The target is the FKBP-type PPIase domain of the 46 kDa FK506-binding nuclear protein from Spodoptera frugiperda.

Target sequence: GKVVMVYYEGRLKQNNKMFDNCVKGPGFKFRLGSKEVISGWDVGIAGMKVGGKRKIVCPPAMAYGAKGSPPVIPPNSTLVFEVDLKNVK

Starting nanobody, numbered sequentially along the chain: EVKLVESGGGLVQPGGSLRLSCAASGFDMGQYIVGWYRQTPGKQRDLVADIYGPDYTSYGDSVKGRFTISRDNTKNTVYLQMNSLKPEDTAVYYCAAGRVVQLQYVYWGQGTQVTVSS

The two are predicted to dock like this:
């Protein structure tokens, strides 16, 4: 339930294409464990410490599944994130 | 402060056109999925159109061929060109934005009224 701020890069596993990043400024802010983001993030970021870095691999079941999120995320995509926890409030 | 401001609504006759604008401050709109939604009293908000990156757009079935969403990154603004307007298009139109990993849009404007009536 805590609010976190992260830097991240997100890529499709199949072709290593980056689809999003946040690497400047105060970071991307969200409430952890609240289903504001894909479940792979809620699970994968839990327990990180400020200053910690983690590679998070989200299989389709923990991301957008068989449907994907057109037009950005194709069906059945595994997403790979490099996450840097910048702050916890 | 993150802010979305809609403009361009008004009263127009059936068959007419309007162009809505959604100007963003406090974030780079180009890194967000940006959408237009509309709501009539007593109904849920319906997706009208959304845009991500330079080439990705989608439209609700009832507006395909009549509405065009576009973006001007130099002005940090998204537009909705509405042509061949019908009385059924009467609604409050909202701009909203979110990142790919977010399950719901997190930034919403306050809305602009579009009324299509003789």

All structures and changes in binding described here come from computation, not from experiment.

## Round 1

Y56E+Q102H+L103A is predicted to impair binding, so the starting design remains the parent sequence. In that design, Tyr56 of CDR2 rests on the target's Pro71, while in CDR3 Gln102 meets target Phe28 and Leu103 covers target Lys35 through Ile38 and Tyr64. The mutant cannot be placed reliably on the target. Alanine would remove much of the leucine's nonpolar surface, but any of the three mutations could be responsible.

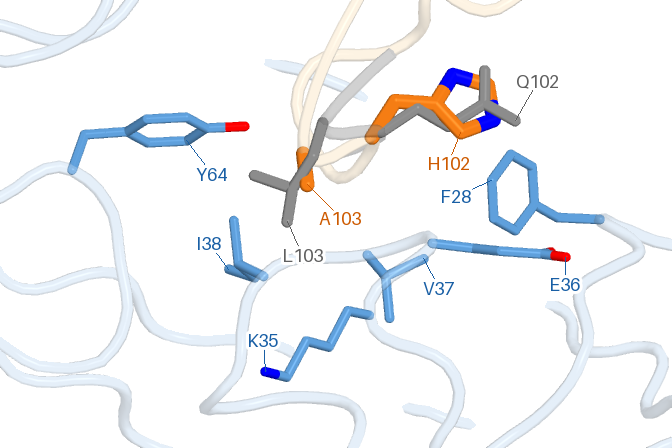
L103A and Q102H, with old side chains gray, new ones orange and target residues, including Phe28, Val37 and Tyr64, blue. Throughout, dashed lines are the polar contacts of just the one model drawn; a bond that most other predictions lack is treated as absent in the text.

## Round 2

With Y52F+Y56R+R99Q, predicted affinity falls. The binder's Tyr52 hydrogen-bonds to the backbone of target Phe19. Its Arg99 forms a salt bridge with target Asp20, hydrogen-bonds to Tyr8 and the Asn21 backbone, and lies against Phe28. Phenylalanine lacks the hydroxyl and glutamine the charge, so this polar network probably suffers, though there is no trustworthy mutant complex to inspect.

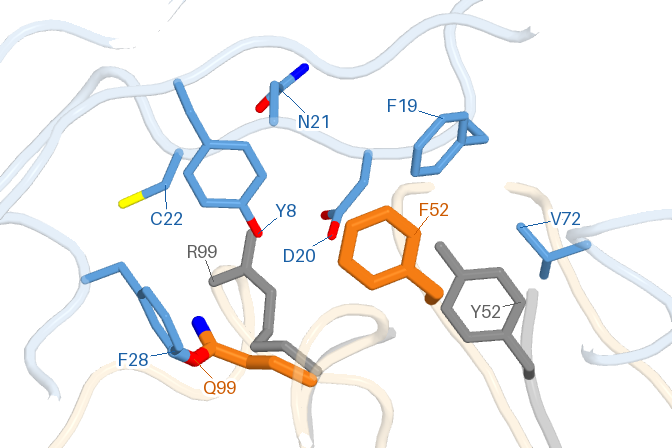
R99Q and Y52F beside target Tyr8, Phe19, Asp20 and Val72.

## Round 3

Y56H+R99Y is inferior by the score, and its position on the target is uncertain. Tyrosine at binder position 99 offers bulk and a hydrogen-bonding group, but cannot pair with target Asp20 as a cation does. The smaller ring at binder position 56 may also cover target Pro71 less well.

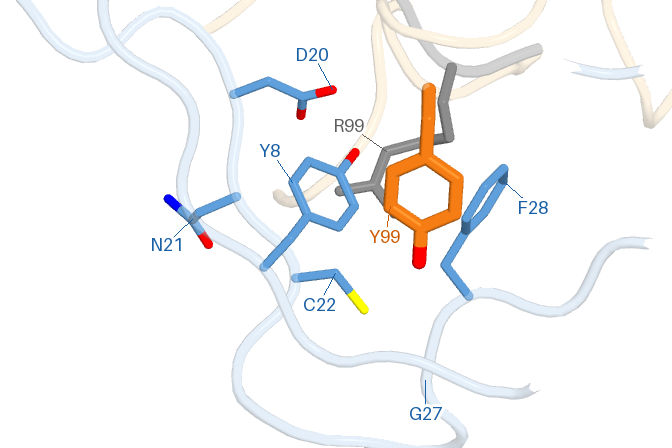
R99Y with target Tyr8, Asp20, Asn21 and Phe28.

## Round 4

The modelled interface deteriorates with R99H+Q102R, and no convincing binding mode emerges. Histidine is shorter than the binder's Arg99 and mostly neutral, making it a doubtful partner for target Asp20. Adding an arginine at binder position 102, where glutamine lies against target Phe28, does not rescue the design.

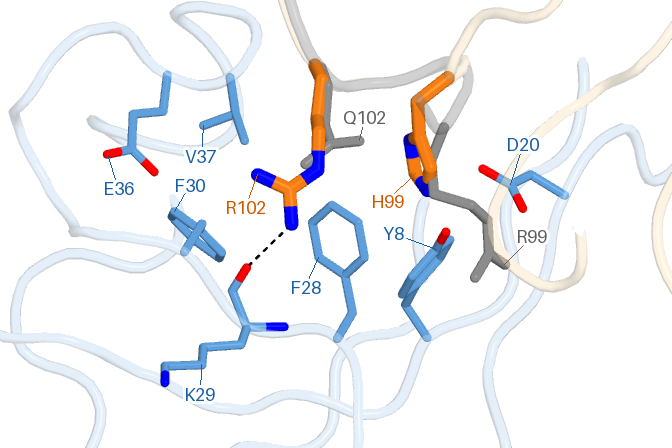
R99H and Q102R near target Tyr8, Asp20, Phe28 and Glu36.

## Round 5

Q31L+V100I+V101Y lowers predicted affinity. The binder's Gln31 only grazes target Asp20 and Asn21, but the valines are well engaged: Val100 with target Phe19, Val72 and Ile73, and Val101 with an aromatic pocket formed by target Phe28, Trp41 and Phe81. Tyrosine may be too large for that pocket, although a triple mutant with no dependable model cannot establish this.

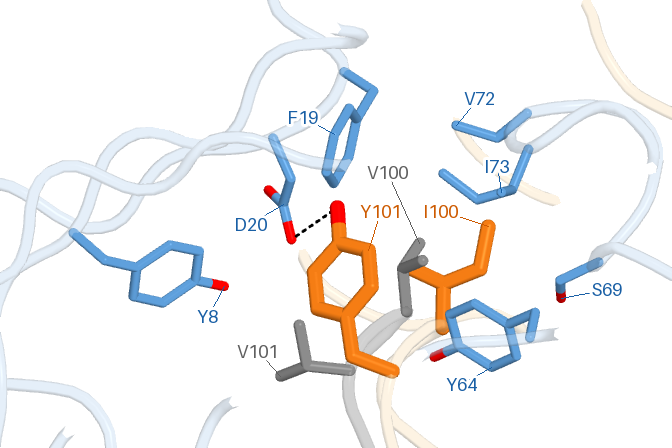
V101Y and V100I among target Tyr8, Phe19, Tyr64 and Ile73.

## Round 6

Q102R+L103P is predicted to impair binding, and the nanobody's placement becomes unclear. Arginine brings a charge next to target Phe28. Proline, having no amide hydrogen, could remove the backbone hydrogen bond between binder Leu103 and target Glu36. Whether either change is costly by itself cannot be read from this pair.

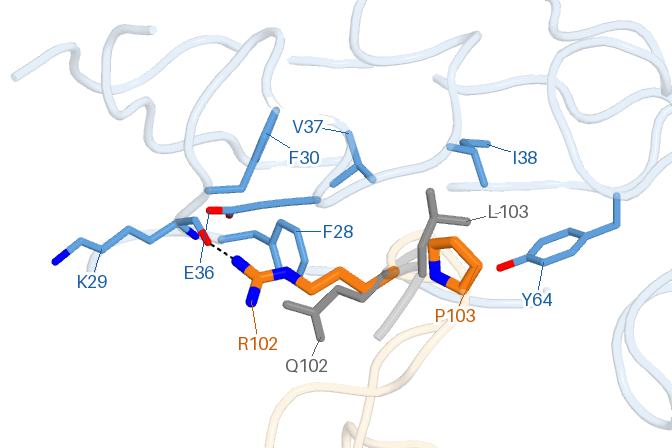
L103P and Q102R with target Phe28, Glu36, Val37 and Tyr64.

## Round 7

T57I leaves predicted affinity essentially unchanged and is not kept. The binder's Thr57 has no persistent contact with the target, and isoleucine merely brushes target Pro71. A more hydrophobic side chain at this edge presumably buries too little surface to matter.

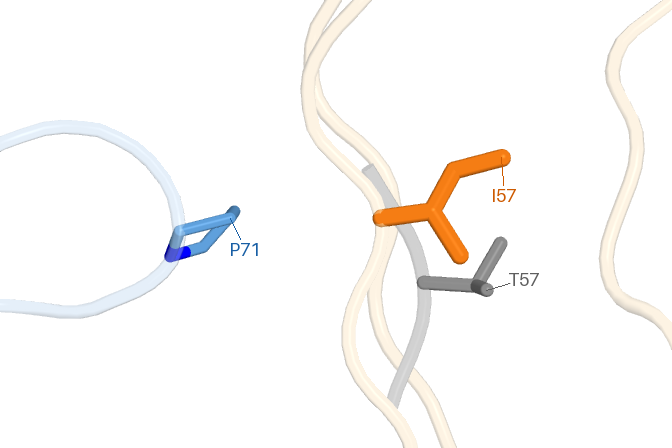
T57I beside target Pro71.

## Round 8

By the score, R99Q+V100I+V101I is inferior to the parent sequence, and it yields no reliable complex. The binder again gives up the charge facing target Asp20, while each valine gains a carbon in what may already be a snug site. Lost charge pairing and crowding are both plausible causes.

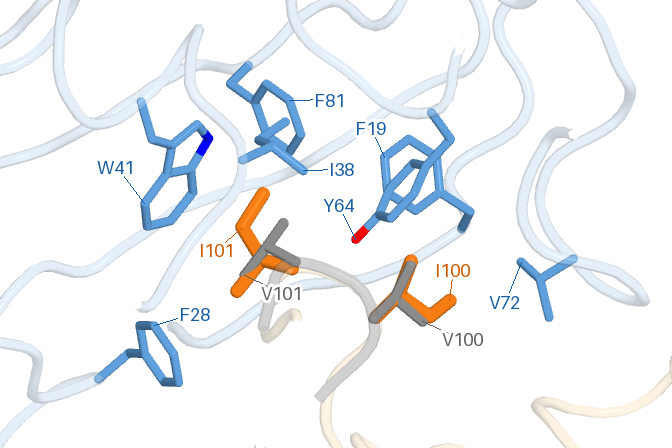
V101I and V100I among target Phe19, Phe28, Trp41 and Phe81.

## Round 9

Y56Q+T57I is predicted to improve binding, and both mutations enter the parent sequence. The binder's Gln56 rests on target Pro71 as the tyrosine did, and Ile57 just reaches the same proline. Since T57I alone made no clear difference, the gain appears to need Gln56, by itself or together with Ile57. The contacts, nearly unchanged, do not explain why.

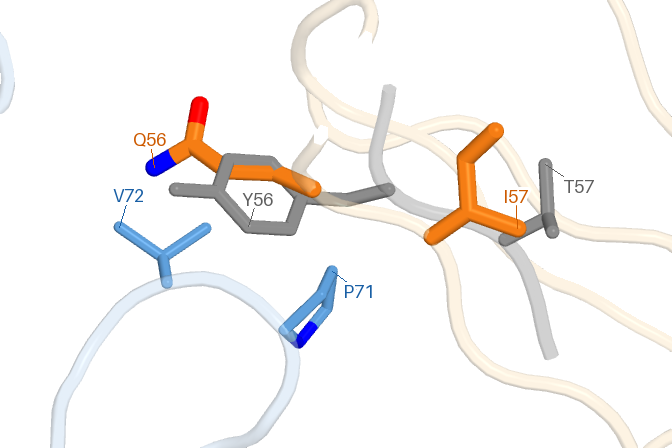
Y56Q and T57I next to target Pro71 and Val72.

## Round 10

Predicted affinity falls sharply with R99Y+L103M, and the mutant finds no well-defined seat on the target. Tyrosine cannot keep the salt bridge to target Asp20, and flexible methionine may fit target Val37, Ile38 and Tyr64 differently from branched leucine. Every variant lacking binder Arg99 has fared worse, which suggests it matters, though each carries other mutations.

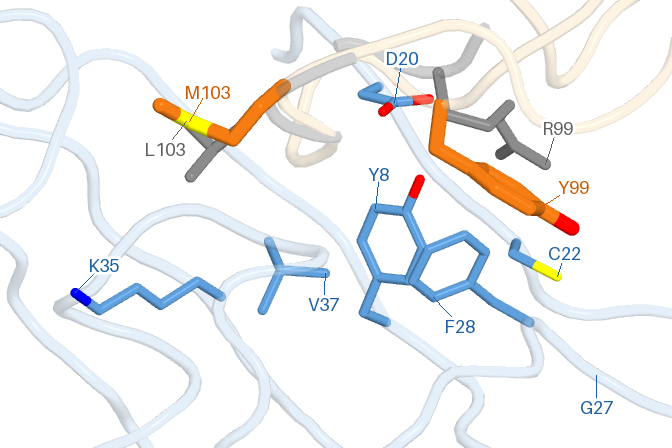
L103M and R99Y near target Tyr8, Asp20, Lys35 and Val37.

## Round 11

With I33L+S58R+L103P the modelled interface improves, and all three are carried forward. Binder position 33 shifts its packing from target Val72 to Pro71. Where binder Ser58 hardly reached Pro71, the longer Arg58 lies along target Pro70 and hydrogen-bonds to its backbone.

The binder's Pro103 keeps the contacts with target Val37, Ile38 and Tyr64 but loses Lys35 and Glu36, including the backbone hydrogen bond. That bond is evidently dispensable here, which turns suspicion in round 6 toward Q102R. Arg58 is an attractive explanation for the gain, but its contribution is not isolated.

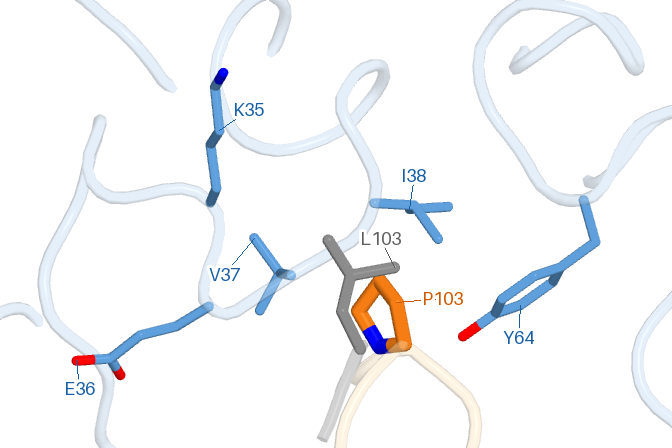
L103P against target Lys35, Glu36, Val37, Ile38 and Tyr64.

## Round 12

V101F is predicted to impair binding severely. The binder's Val101 sits among target Phe28, Trp41 and Phe81, with its backbone hydrogen-bonded to that of target Ile38. Phenylalanine might seem a natural match for an aromatic pocket, yet this mutation alone leaves no credible complex. The likely problem is size, which would also fit the tyrosine in round 5.

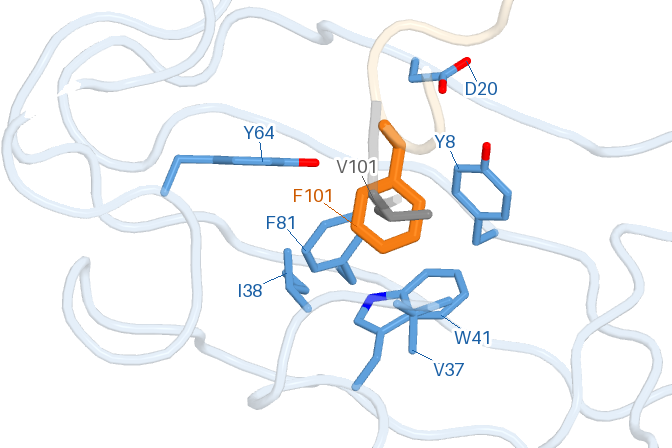
V101F among target Tyr8, Ile38, Trp41 and Phe81.

## Round 13

Q31K+R58S+Q102R is far inferior by the score, and the mutant cannot be positioned with confidence. In the parent sequence, Gln31 now hydrogen-bonds to target Asn21, Arg58 holds target Pro70, and Gln102 touches target Phe28 while its backbone bonds to Tyr64. Separate parts of the interface are thus altered at once. Q102R again accompanies a loss, but the blame cannot be divided.

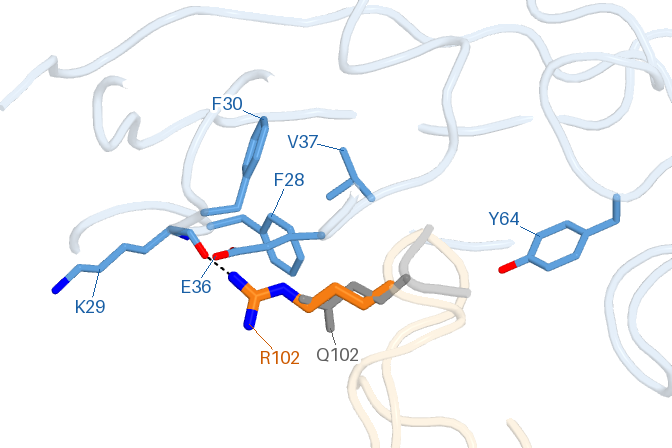
Q102R with target Phe28, Lys29, Glu36 and Tyr64.

## Round 14

Q31G+Y52K+V100I makes the modelled interface deteriorate. The binder's Gly31 loses the hydrogen bonds to target Asn21, while Ile100 preserves the valine's contacts. Binder Lys52 still engages the target's Phe19 backbone and Val72, and replaces the tyrosine's hydrogen bond to Asp20 with a salt bridge. Binder Gln56 and Arg58 even gain packing against target Val72 and Pro71, respectively. These additions apparently fail to repay the loss of the glutamine's bonds or of the rigid tyrosine ring.

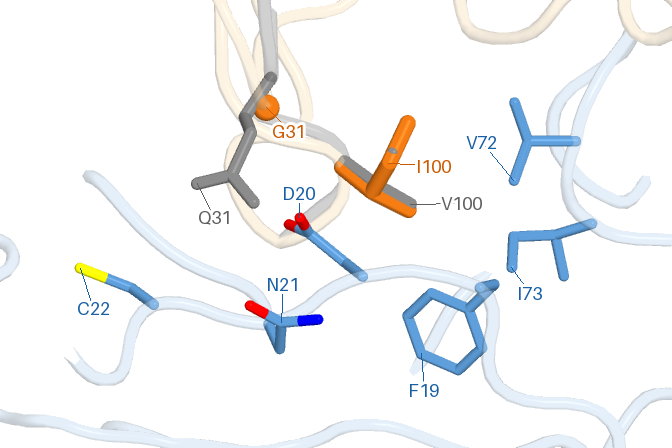
V100I and Q31G near target Phe19, Asp20, Asn21 and Val72.

## Round 15

Predicted affinity rises with Q104R+V106P, and the pair joins the parent sequence. Neither binder position contacts the target consistently before or after, and the backbone bond from binder Gln102 to target Tyr64 disappears, so the contacts do not account for the gain. Proline might stiffen CDR3 in a useful conformation, but that is conjecture.

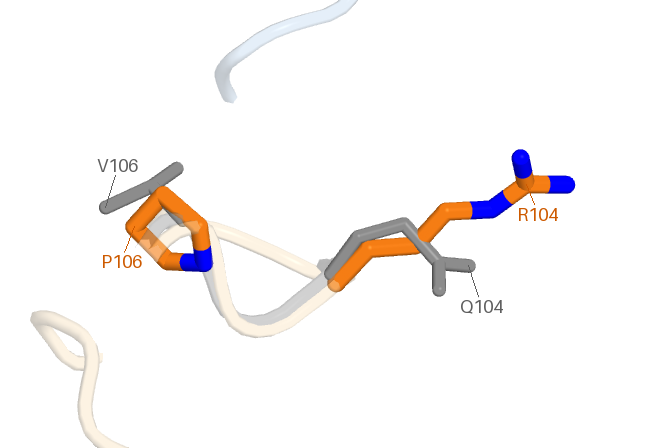
Q104R and V106P, with no target residue close enough to be drawn.

## Round 16

The modelled interface deteriorates badly with Q31T+I57W+V101Y, leaving no dependable arrangement of the two proteins. Threonine may be too short to reach the target's Asn21 backbone, and tryptophan adds considerable bulk near target Pro71. The strongest suspect is binder Tyr101, since a similar ring at that position was enough to cause a large loss in round 12.

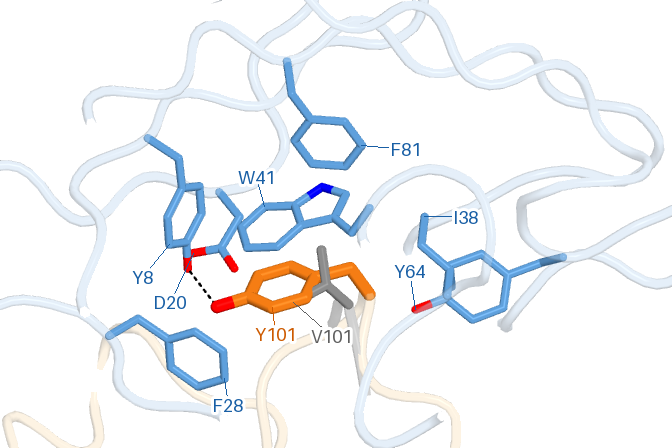
V101Y among target Phe28, Ile38, Trp41 and Phe81.

## Round 17

D50N+I57L+V100Y brings a steep fall in predicted affinity. The binder's Tyr100 keeps the valine's contacts, reaches target Ser69, and hydrogen-bonds to the backbones of Ser69 and Val72. Binder positions 50 and 57 remain marginal, while Leu33 loses target Pro71 and Gln56 gains target Val72. The contacts do not explain so large a loss. The ring may strain the fit, or neutralizing binder Asp50 may disturb the nanobody itself; either way, added hydrogen bonds are no guarantee of a better design.

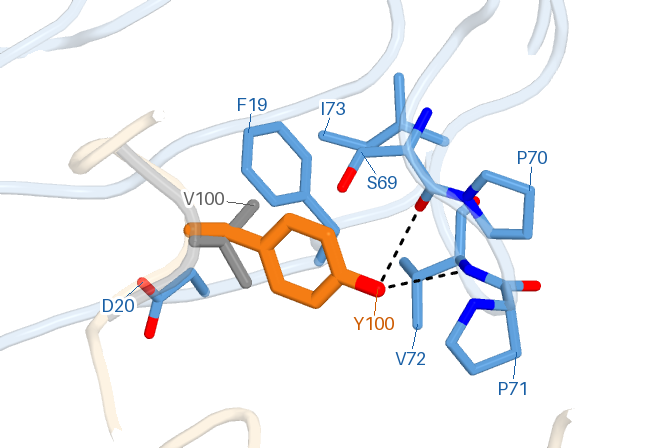
V100Y beside target Phe19, Ser69, Val72 and Ile73.

## Round 18

G98R is superior by the score and passes into the parent sequence. The binder's Gly98 makes no lasting contact, whereas arginine hydrogen-bonds to target Tyr64 and Ser69. The backbone bond from binder Gln102 to Tyr64 also returns. Here the credit belongs to a single mutation, probably because its long side chain reaches new polar partners without displacing existing contacts.

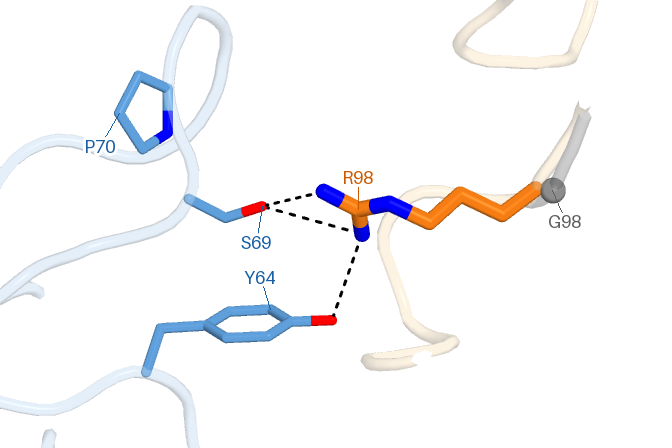
G98R with target Tyr64, Ser69 and Pro70.

## Round 19

Predicted affinity holds about level with Q31G+V100I, and the parent sequence stays as it is. The binder's Gly31 gives up the bond to the target's Asn21 backbone, and Ile100 meets target Phe19, Val72, Ile73 and Tyr64 just as valine does. Tolerance of this pair points toward Y52K as the liability in round 14, although the parent sequence has changed in between.

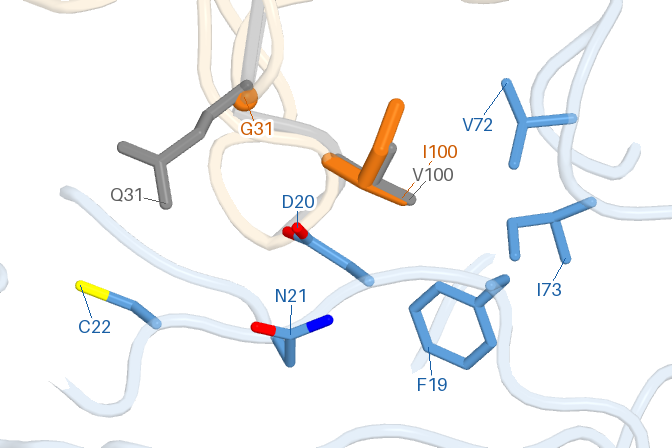
V100I and Q31G with target Phe19, Asn21, Val72 and Ile73.

## The best design

The design from round 18 is the best overall, with a confidently modelled interface and predicted binding far better than at the start. It carries I33L+Y56Q+T57I+S58R+G98R+L103P+Q104R+V106P. In its complex, binder Arg104 also hydrogen-bonds to the backbone of target Lys35, a contact not evident when that mutation first appears.

Final sequence: EVKLVESGGGLVQPGGSLRLSCAASGFDMGQYLVGWYRQTPGKQRDLVADIYGPDQIRYGDSVKGRFTISRDNTKNTVYLQMNSLKPEDTAVYYCAARRVVQPRYPYWGQGTQVTVSS

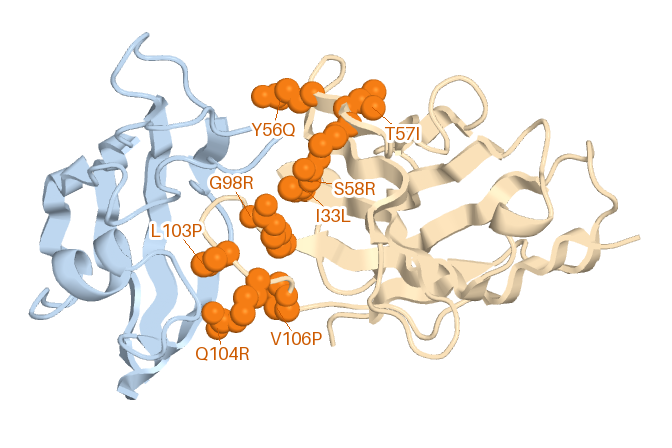
The whole final complex, with the target pale blue, the binder pale orange and side chains that differ from the start as orange spheres.

## What the predictions favor

CDR3 carries the core of the interface. The predictions favor a compact hydrophobic residue, valine, at binder position 101, in the pocket of target Phe28, Trp41 and Phe81. Position 100 takes valine or isoleucine against target Phe19, Val72 and Ile73. Arginine is favored at 99, facing target Asp20 and Tyr8, and at 98, reaching target Tyr64 and Ser69. Glutamine suits 102, and leucine or proline at 103 covers target Val37 and Ile38.

Around this core, the favored binder keeps Tyr52 against target Phe19 and Asp20, and meets the target's Pro70 and Pro71 with Leu33, Gln56 and Arg58. Binder Arg104 and Pro106 are favored as a pair, for reasons that remain unclear.

The clearest thing to avoid is an aromatic ring at binder position 101. Replacing Arg99, or introducing tyrosine at 100, arginine at 102 or lysine at 52, also looks unfavorable, though that evidence comes only from combined mutations.